A binder for this site on FliW, a flagellar assembly factor from Magnetococcus marinus, faces mixed chemistry. Aromatic and aliphatic side chains lie among serines, glutamines and acidic residues, mostly on loops and helices. The problem is to cover the oily groups without leaving the polar ones cut off from water and short of partners.

The target sequence is: MEIQGTRFGTLEFDEKEIIYLNEGLLGFPLSKQFLMFPYGEDSSFFWLQSVDEPEIAFIVINPFDFFSDLEFAVEDEDASSLVLARSEDVEIFTLVTIPEGRPEEMRTNLAGPVVVNVQNRLGKQILCKDYSPRQPLIPDSMRSQLKEQARSSKGGHVAGGR

The starting design, a minibinder of 93 residues, is: QSPDALLYVLPGDLHAFAKREPDGRTLRVFIWDRDDPENYIRLRIRAEDDGDEEEVAEERDRILNSFIRDLKASGGDVEEVLRRYPDVIERVQ

All structures here are modelled, and every effect on binding comes from a computed interface score rather than a measurement. Each candidate is built on the best design so far, called the reference.

## Candidate 1: D50E

What happens when D50E lengthens an acidic side chain in a binder loop?

Predicted binding is essentially unchanged, and the starting design remains the reference. Neither aspartate nor glutamate makes lasting contact with FliW here, so the extra methylene probably has nothing to act on. Some contacts shift elsewhere with no net effect, including the loss of the hydrogen bond from binder S2 to target Y39.

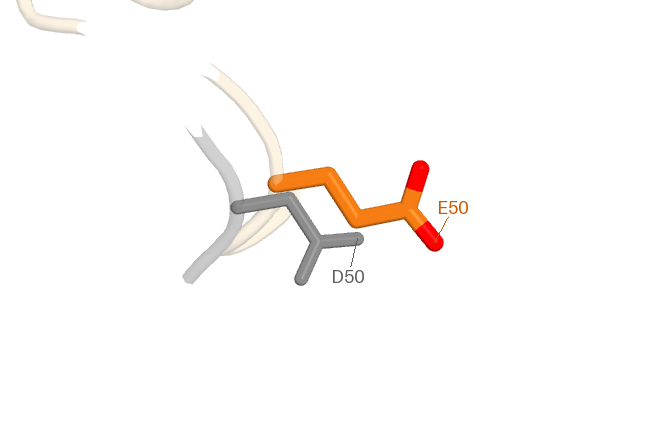
D50E is shown with the old side chain gray and the new one orange; target residues are blue in close-ups, but none is near enough to appear here. In every panel, a dashed line is a polar contact in that particular model; the text counts only contacts that most of the models share.

## Candidate 2: V9F

How does the binder's first strand take the larger, aromatic side chain of V9F?

The candidate scores about level with the reference and is not kept. Like valine, phenylalanine rests against target D65 and F66 while its backbone hydrogen-bonds to target S44. There appears to be room for the ring, but it finds no new partner.

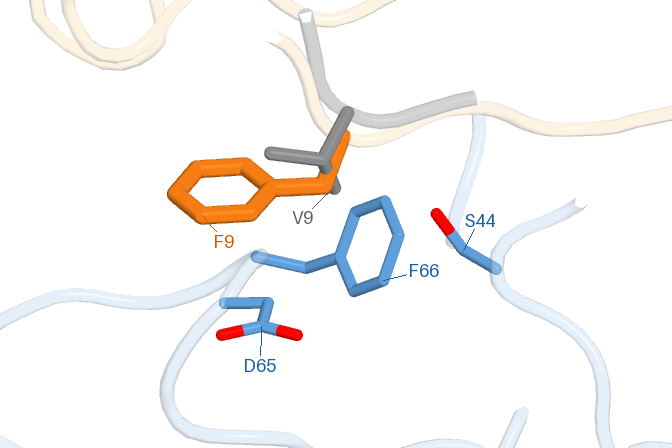
V9F is shown with target S44, D65 and F66.

## Candidate 3: L6M

Also on the first strand, what does L6M do by exchanging a branched side chain for a flexible one?

It is predicted to weaken binding slightly, so leucine stays. Binder L6 lies against target Y39 and F45, whereas methionine settles on no target residue. Both side chains are hydrophobic, which suggests that leucine's shape matters against these rings.

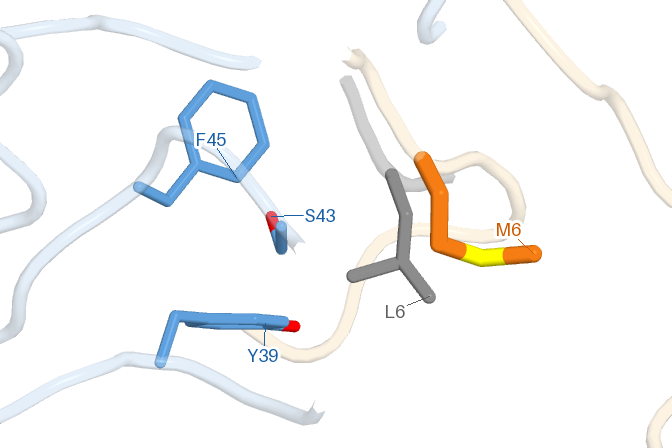
L6M is shown with target Y39, S43 and F45.

## Candidate 4: L6V

What if L6V puts a shorter branched residue in the same place?

This candidate is inferior by the score and is set aside. Valine only grazes target S43, giving up leucine's contacts with Y39 and F45. Next door, the main-chain hydrogen bond between binder L7 and target S44 also disappears. Taken with the methionine result, this implies that position 6 needs both the reach and the shape of leucine.

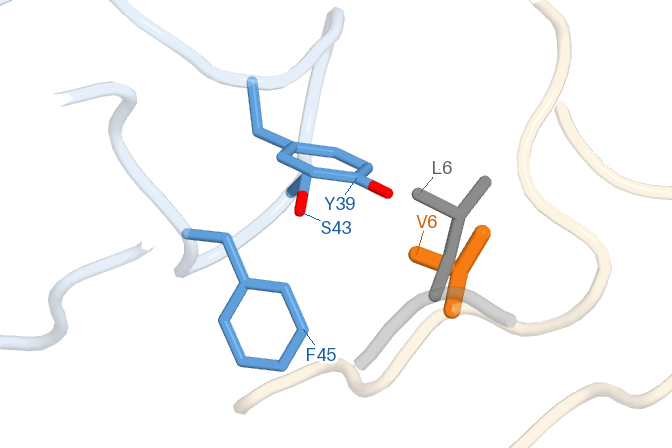
L6V appears beside target Y39, S43 and F45.

## Candidate 5: S2P/K19E

How does S2P/K19E fare, with a proline near the binder's amino terminus and a charge reversal on its second strand?

The pair is predicted to weaken binding, and neither mutation is kept. Binder K19 forms a salt bridge with target E104; glutamate still touches target P103 but places a negative charge beside E104. Proline at binder position 2 stays against target Y39 but lacks serine's hydrogen bond to it. Charge repulsion is a plausible cause, though the two effects cannot be separated.

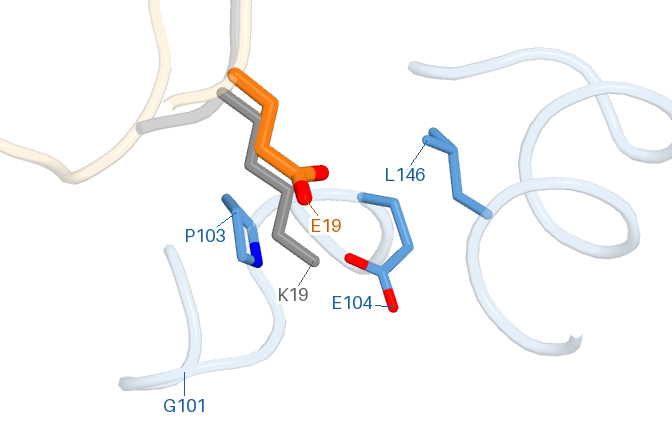
K19E is shown with target G101, P103, E104 and L146.

## Candidate 6: Q1D

What follows from making the binder's first residue acidic with Q1D?

Predicted binding weakens, and the reference stands. The backbone of binder Q1 hydrogen-bonds to target R7, while aspartate merely brushes target R7 and F8 and forms no salt bridge. The same hydrogen bond vanishes without penalty in D50E and V9F, so the contacts do not readily explain this result.

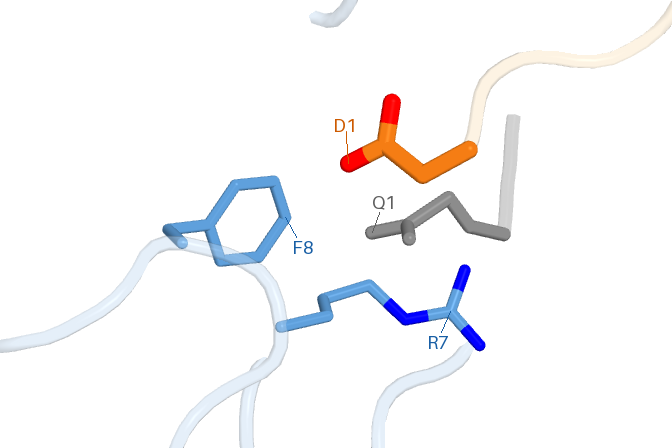
Q1D is shown with target R7 and F8.

## Candidate 7: R28Y

On the binder's third strand, what is the effect of trading a charged side chain for an aromatic one with R28Y?

The mutation is predicted to strengthen binding, and this candidate becomes the reference. Arginine lies against target L146, yet tyrosine has no persistent contact with FliW. Elsewhere, binder Y40 gains a hydrogen bond to target Q145. The benefit may come from that bond or from removing a charge beside a hydrophobic residue; nothing points to a direct role for the ring.

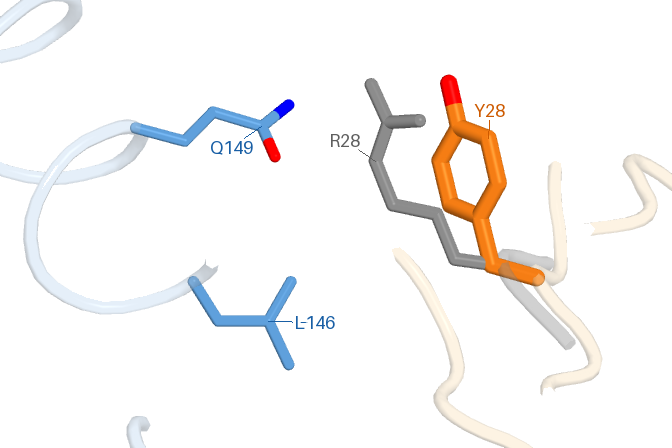
R28Y is shown with target L146 and Q149.

## Candidate 8: A5V/F17G

What comes of A5V/F17G, which enlarges a side chain on the first strand and removes one from the second?

The result is far inferior by the score and is discarded. In the reference, binder A5 touches target P103, and binder F17 spans target P103, E104, M106 and I138. The mutated binder cannot be placed reliably on FliW, so its contacts are unknown. Glycine would leave that largely hydrophobic patch uncovered and could loosen the strand, but crowding by valine may also contribute.

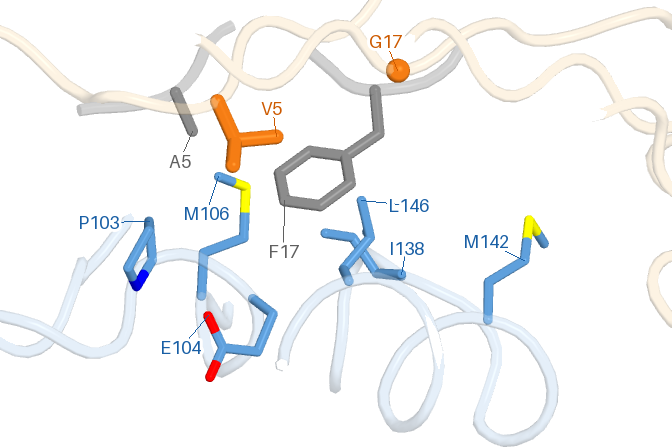
A5V/F17G is shown with target P103, E104, M106, I138, M142 and L146.

## Candidate 9: D4A/L7I

How does the binder respond to D4A/L7I, which removes a loop charge and swaps a first-strand leucine for its isomer?

Binding is predicted to weaken greatly, so both mutations are dropped. Binder L7 sits against target F45, F66 and L137. Isoleucine keeps the two rings and the main-chain pairing with target S44, but meets M106 in place of L137. Alanine at binder position 4 retains little of aspartate's contact with target P103. Branching closer to the backbone may fit poorly at position 7, although D4A could share the blame.

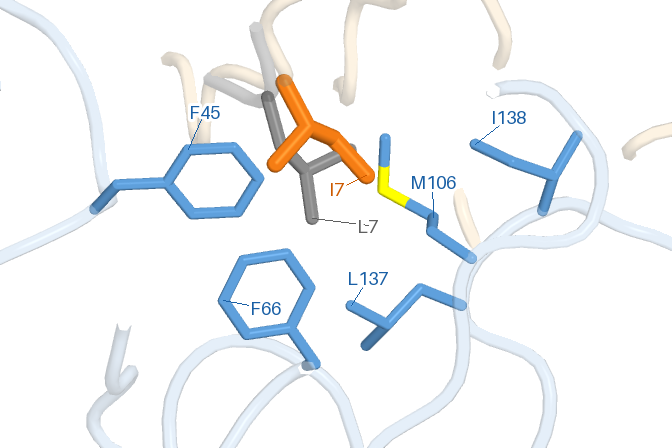
L7I is shown with target F45, F66, M106, L137 and I138.

## Candidate 10: Y40K

What does Y40K do by placing lysine in a binder loop?

By the score it is far inferior, and tyrosine is retained. Binder Y40 leans on target M142 and hydrogen-bonds to Q145, whereas lysine keeps only the M142 contact. A flat ring tipped with a hydroxyl probably suits this partly oily, partly polar helix better than a flexible, charged chain does.

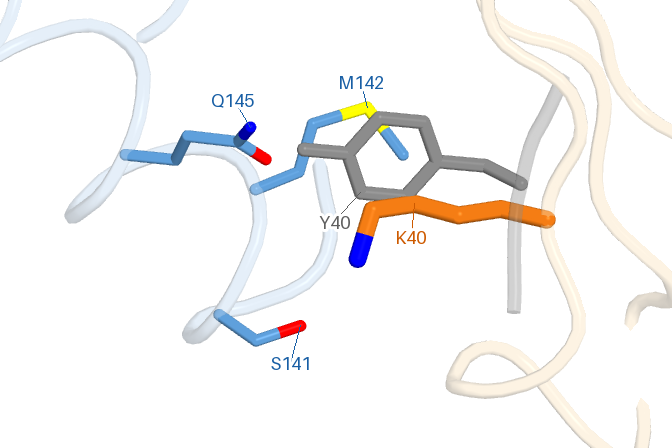
Y40K is shown with target S141, M142 and Q145.

## Candidate 11: S2P/V9R

Where does S2P/V9R land, combining the earlier proline with an arginine on the first strand?

It is inferior to the reference by the score and goes no further. Arginine gains a salt bridge and a hydrogen bond with target D65 but gives up valine's packing against F66. Proline again loses the hydrogen bond to target Y39. The links from binder Y40 to target Q145 and from binder R69 to target E41 also break. The new salt bridge apparently cannot offset these losses, and neither mutation can be singled out.

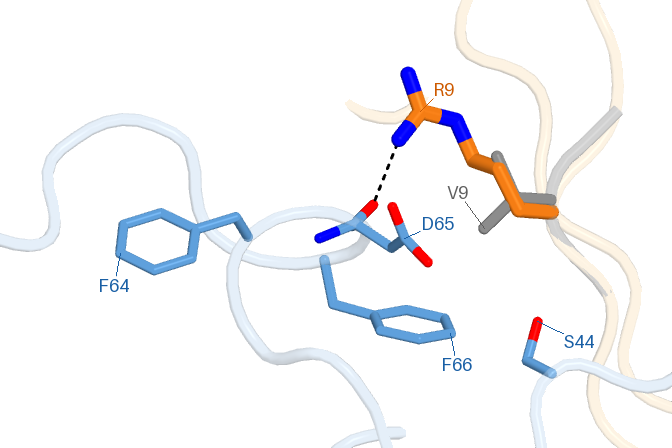
V9R is shown with target S44, F64, D65 and F66.

## Candidate 12: Y8F

Does it matter when Y8F removes a hydroxyl from the binder's first strand?

The score hardly moves, and the reference is unchanged. Either ring lies against target D42 and S43. Tyrosine makes no hydrogen bond to FliW here, which probably explains why its hydroxyl is dispensable.

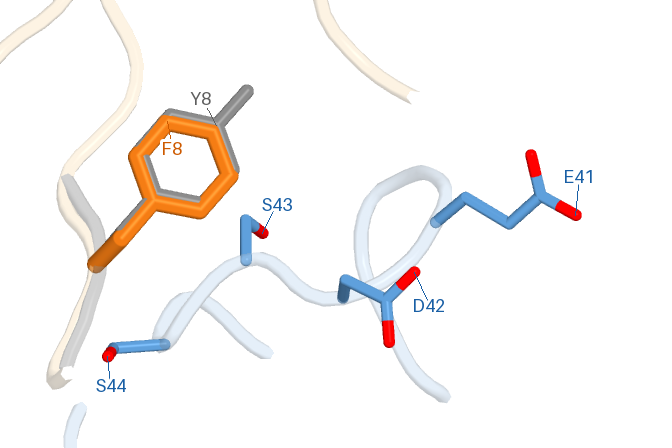
Y8F is shown with target E41, D42, S43 and S44.

## Candidate 13: L7H/R20S

What results from L7H/R20S, with a polar ring on the first strand and a smaller residue on the second?

Together they are predicted to weaken binding and are not carried forward. Histidine preserves the backbone bonds to target S44, adds another hydrogen bond to it and still touches F45 and F66, but loses L137. Binder R20 only skims target Y39, and serine has no stable partner. A polar ring in hydrophobic surroundings is a likely cost, though an effect of R20S cannot be excluded.

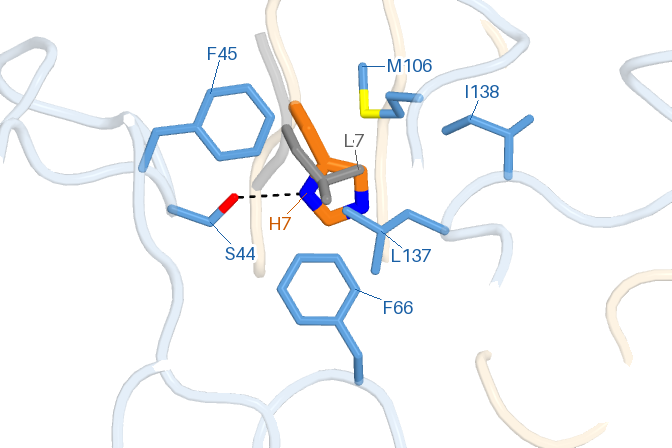
L7H is shown with target S44, F45, F66, M106, L137 and I138.

## Candidate 14: K19M/Y28S

How does K19M/Y28S compare, removing a charge from the second strand and a ring from the third?

It is slightly superior by the score and becomes the reference. Methionine gives up the salt bridge to target E104, keeps P103 and reaches L146. Serine at binder position 28, like tyrosine, has no regular contact. Binder P37 also gains a backbone hydrogen bond to target S141, and binder Y40 settles against S141 and Q145. Added packing may outweigh the lost salt bridge, but the credit belongs to the pair.

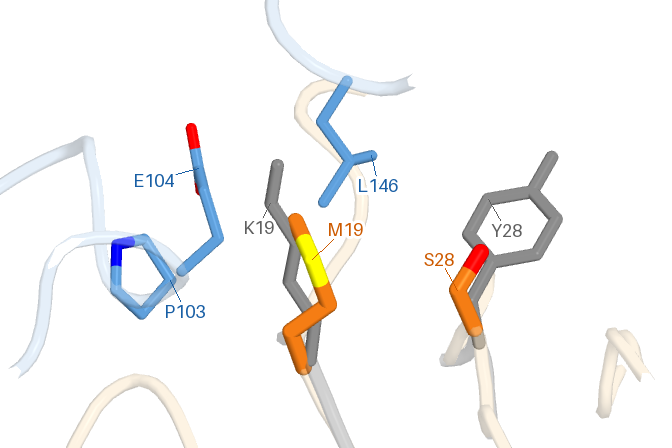
K19M/Y28S is shown with target P103, E104 and L146.

## Candidate 15: V9A

What happens when V9A trims a first-strand side chain to a methyl group?

Binding is predicted to strengthen, and the mutation joins the reference. Alanine keeps valine's backbone hydrogen bond to target S44 and its contacts with D65 and F66, so the contacts offer no clear explanation. The strand may sit more comfortably with alanine, but size alone is an incomplete account, since phenylalanine made little difference in the starting design.

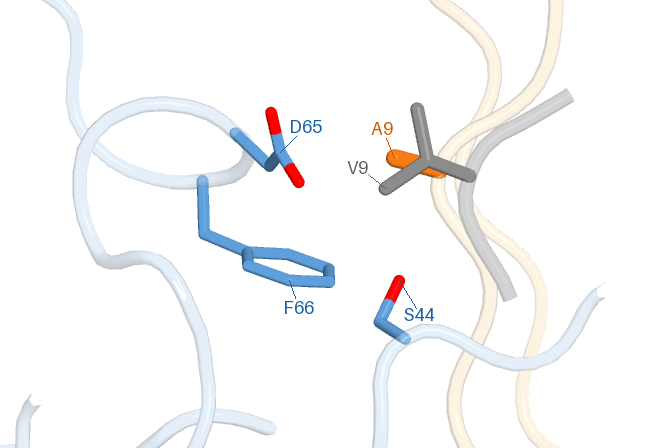
V9A is shown with target S44, D65 and F66.

## Candidate 16: L7W

How does the first strand take the large indole ring of L7W?

The mutation is predicted to weaken binding severely, and the reference holds. Leucine fits against target F45, F66 and L137 while pairing its main chain with that of S44. With tryptophan, no trustworthy bound arrangement emerges. The ring is plausibly too large for this space, though there are no dependable contacts to confirm it.

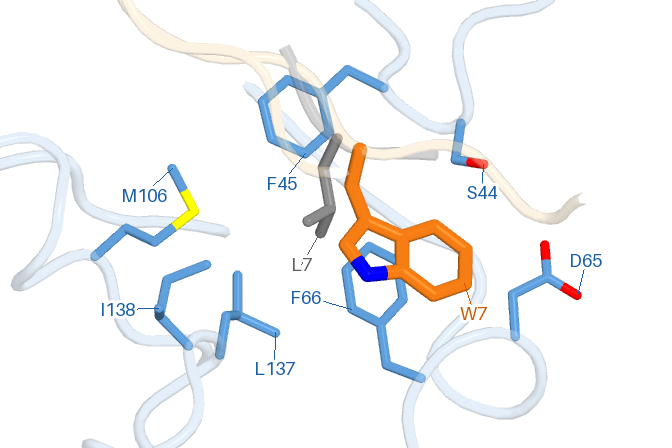
L7W is shown with target S44, F45, D65, F66, M106, L137 and I138.

## What FliW wants from a binder

The best design overall is candidate 15, which carries V9A/K19M/R28S relative to the start and is far superior to it by the score.

Its sequence is: QSPDALLYALPGDLHAFAMREPDGRTLSVFIWDRDDPENYIRLRIRAEDDGDEEEVAEERDRILNSFIRDLKASGGDVEEVLRRYPDVIERVQ

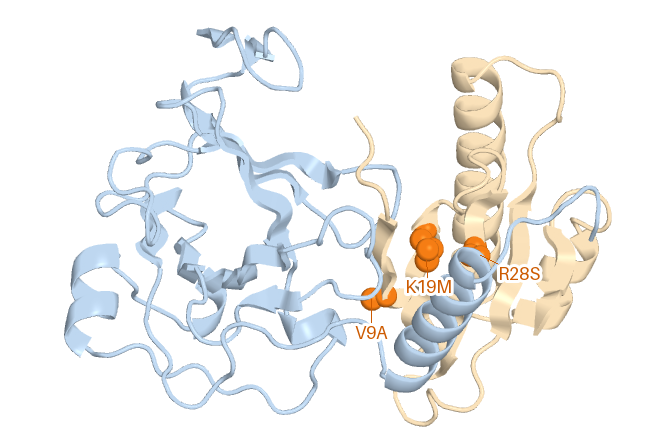
The whole final complex is shown with the target pale blue, the binder pale orange and the side chains that differ from the start as orange spheres.

The predictions favor a first strand whose backbone hydrogen-bonds to target S44, with leucine at binder position 7 against target F45, F66 and L137, and leucine at position 6 against target Y39. Position 8 accepts tyrosine or phenylalanine, and alanine is the best residue tried at position 9.

Beyond that strand, the confidently modelled final interface places binder F17 over target P103, M106 and I138, and binder Y40 against target M142 with a hydrogen bond to Q145. Methionine at binder position 19 is favored together with serine at 28. Binder F30 and W32 also cover target M142, while binder R69 and K72 form salt bridges with target E41 and D42, though these four positions are untested.

The predictions disfavor valine or methionine at binder position 6, lysine at 40, aspartate at 1 and tryptophan at 7. Paired mutations add less certain warnings against isoleucine or histidine at 7, glycine at 17, arginine at 9, proline at 2 and an acid beside target E104. Overall, they favor hydrophobic side chains of matching shape over added bulk or charge.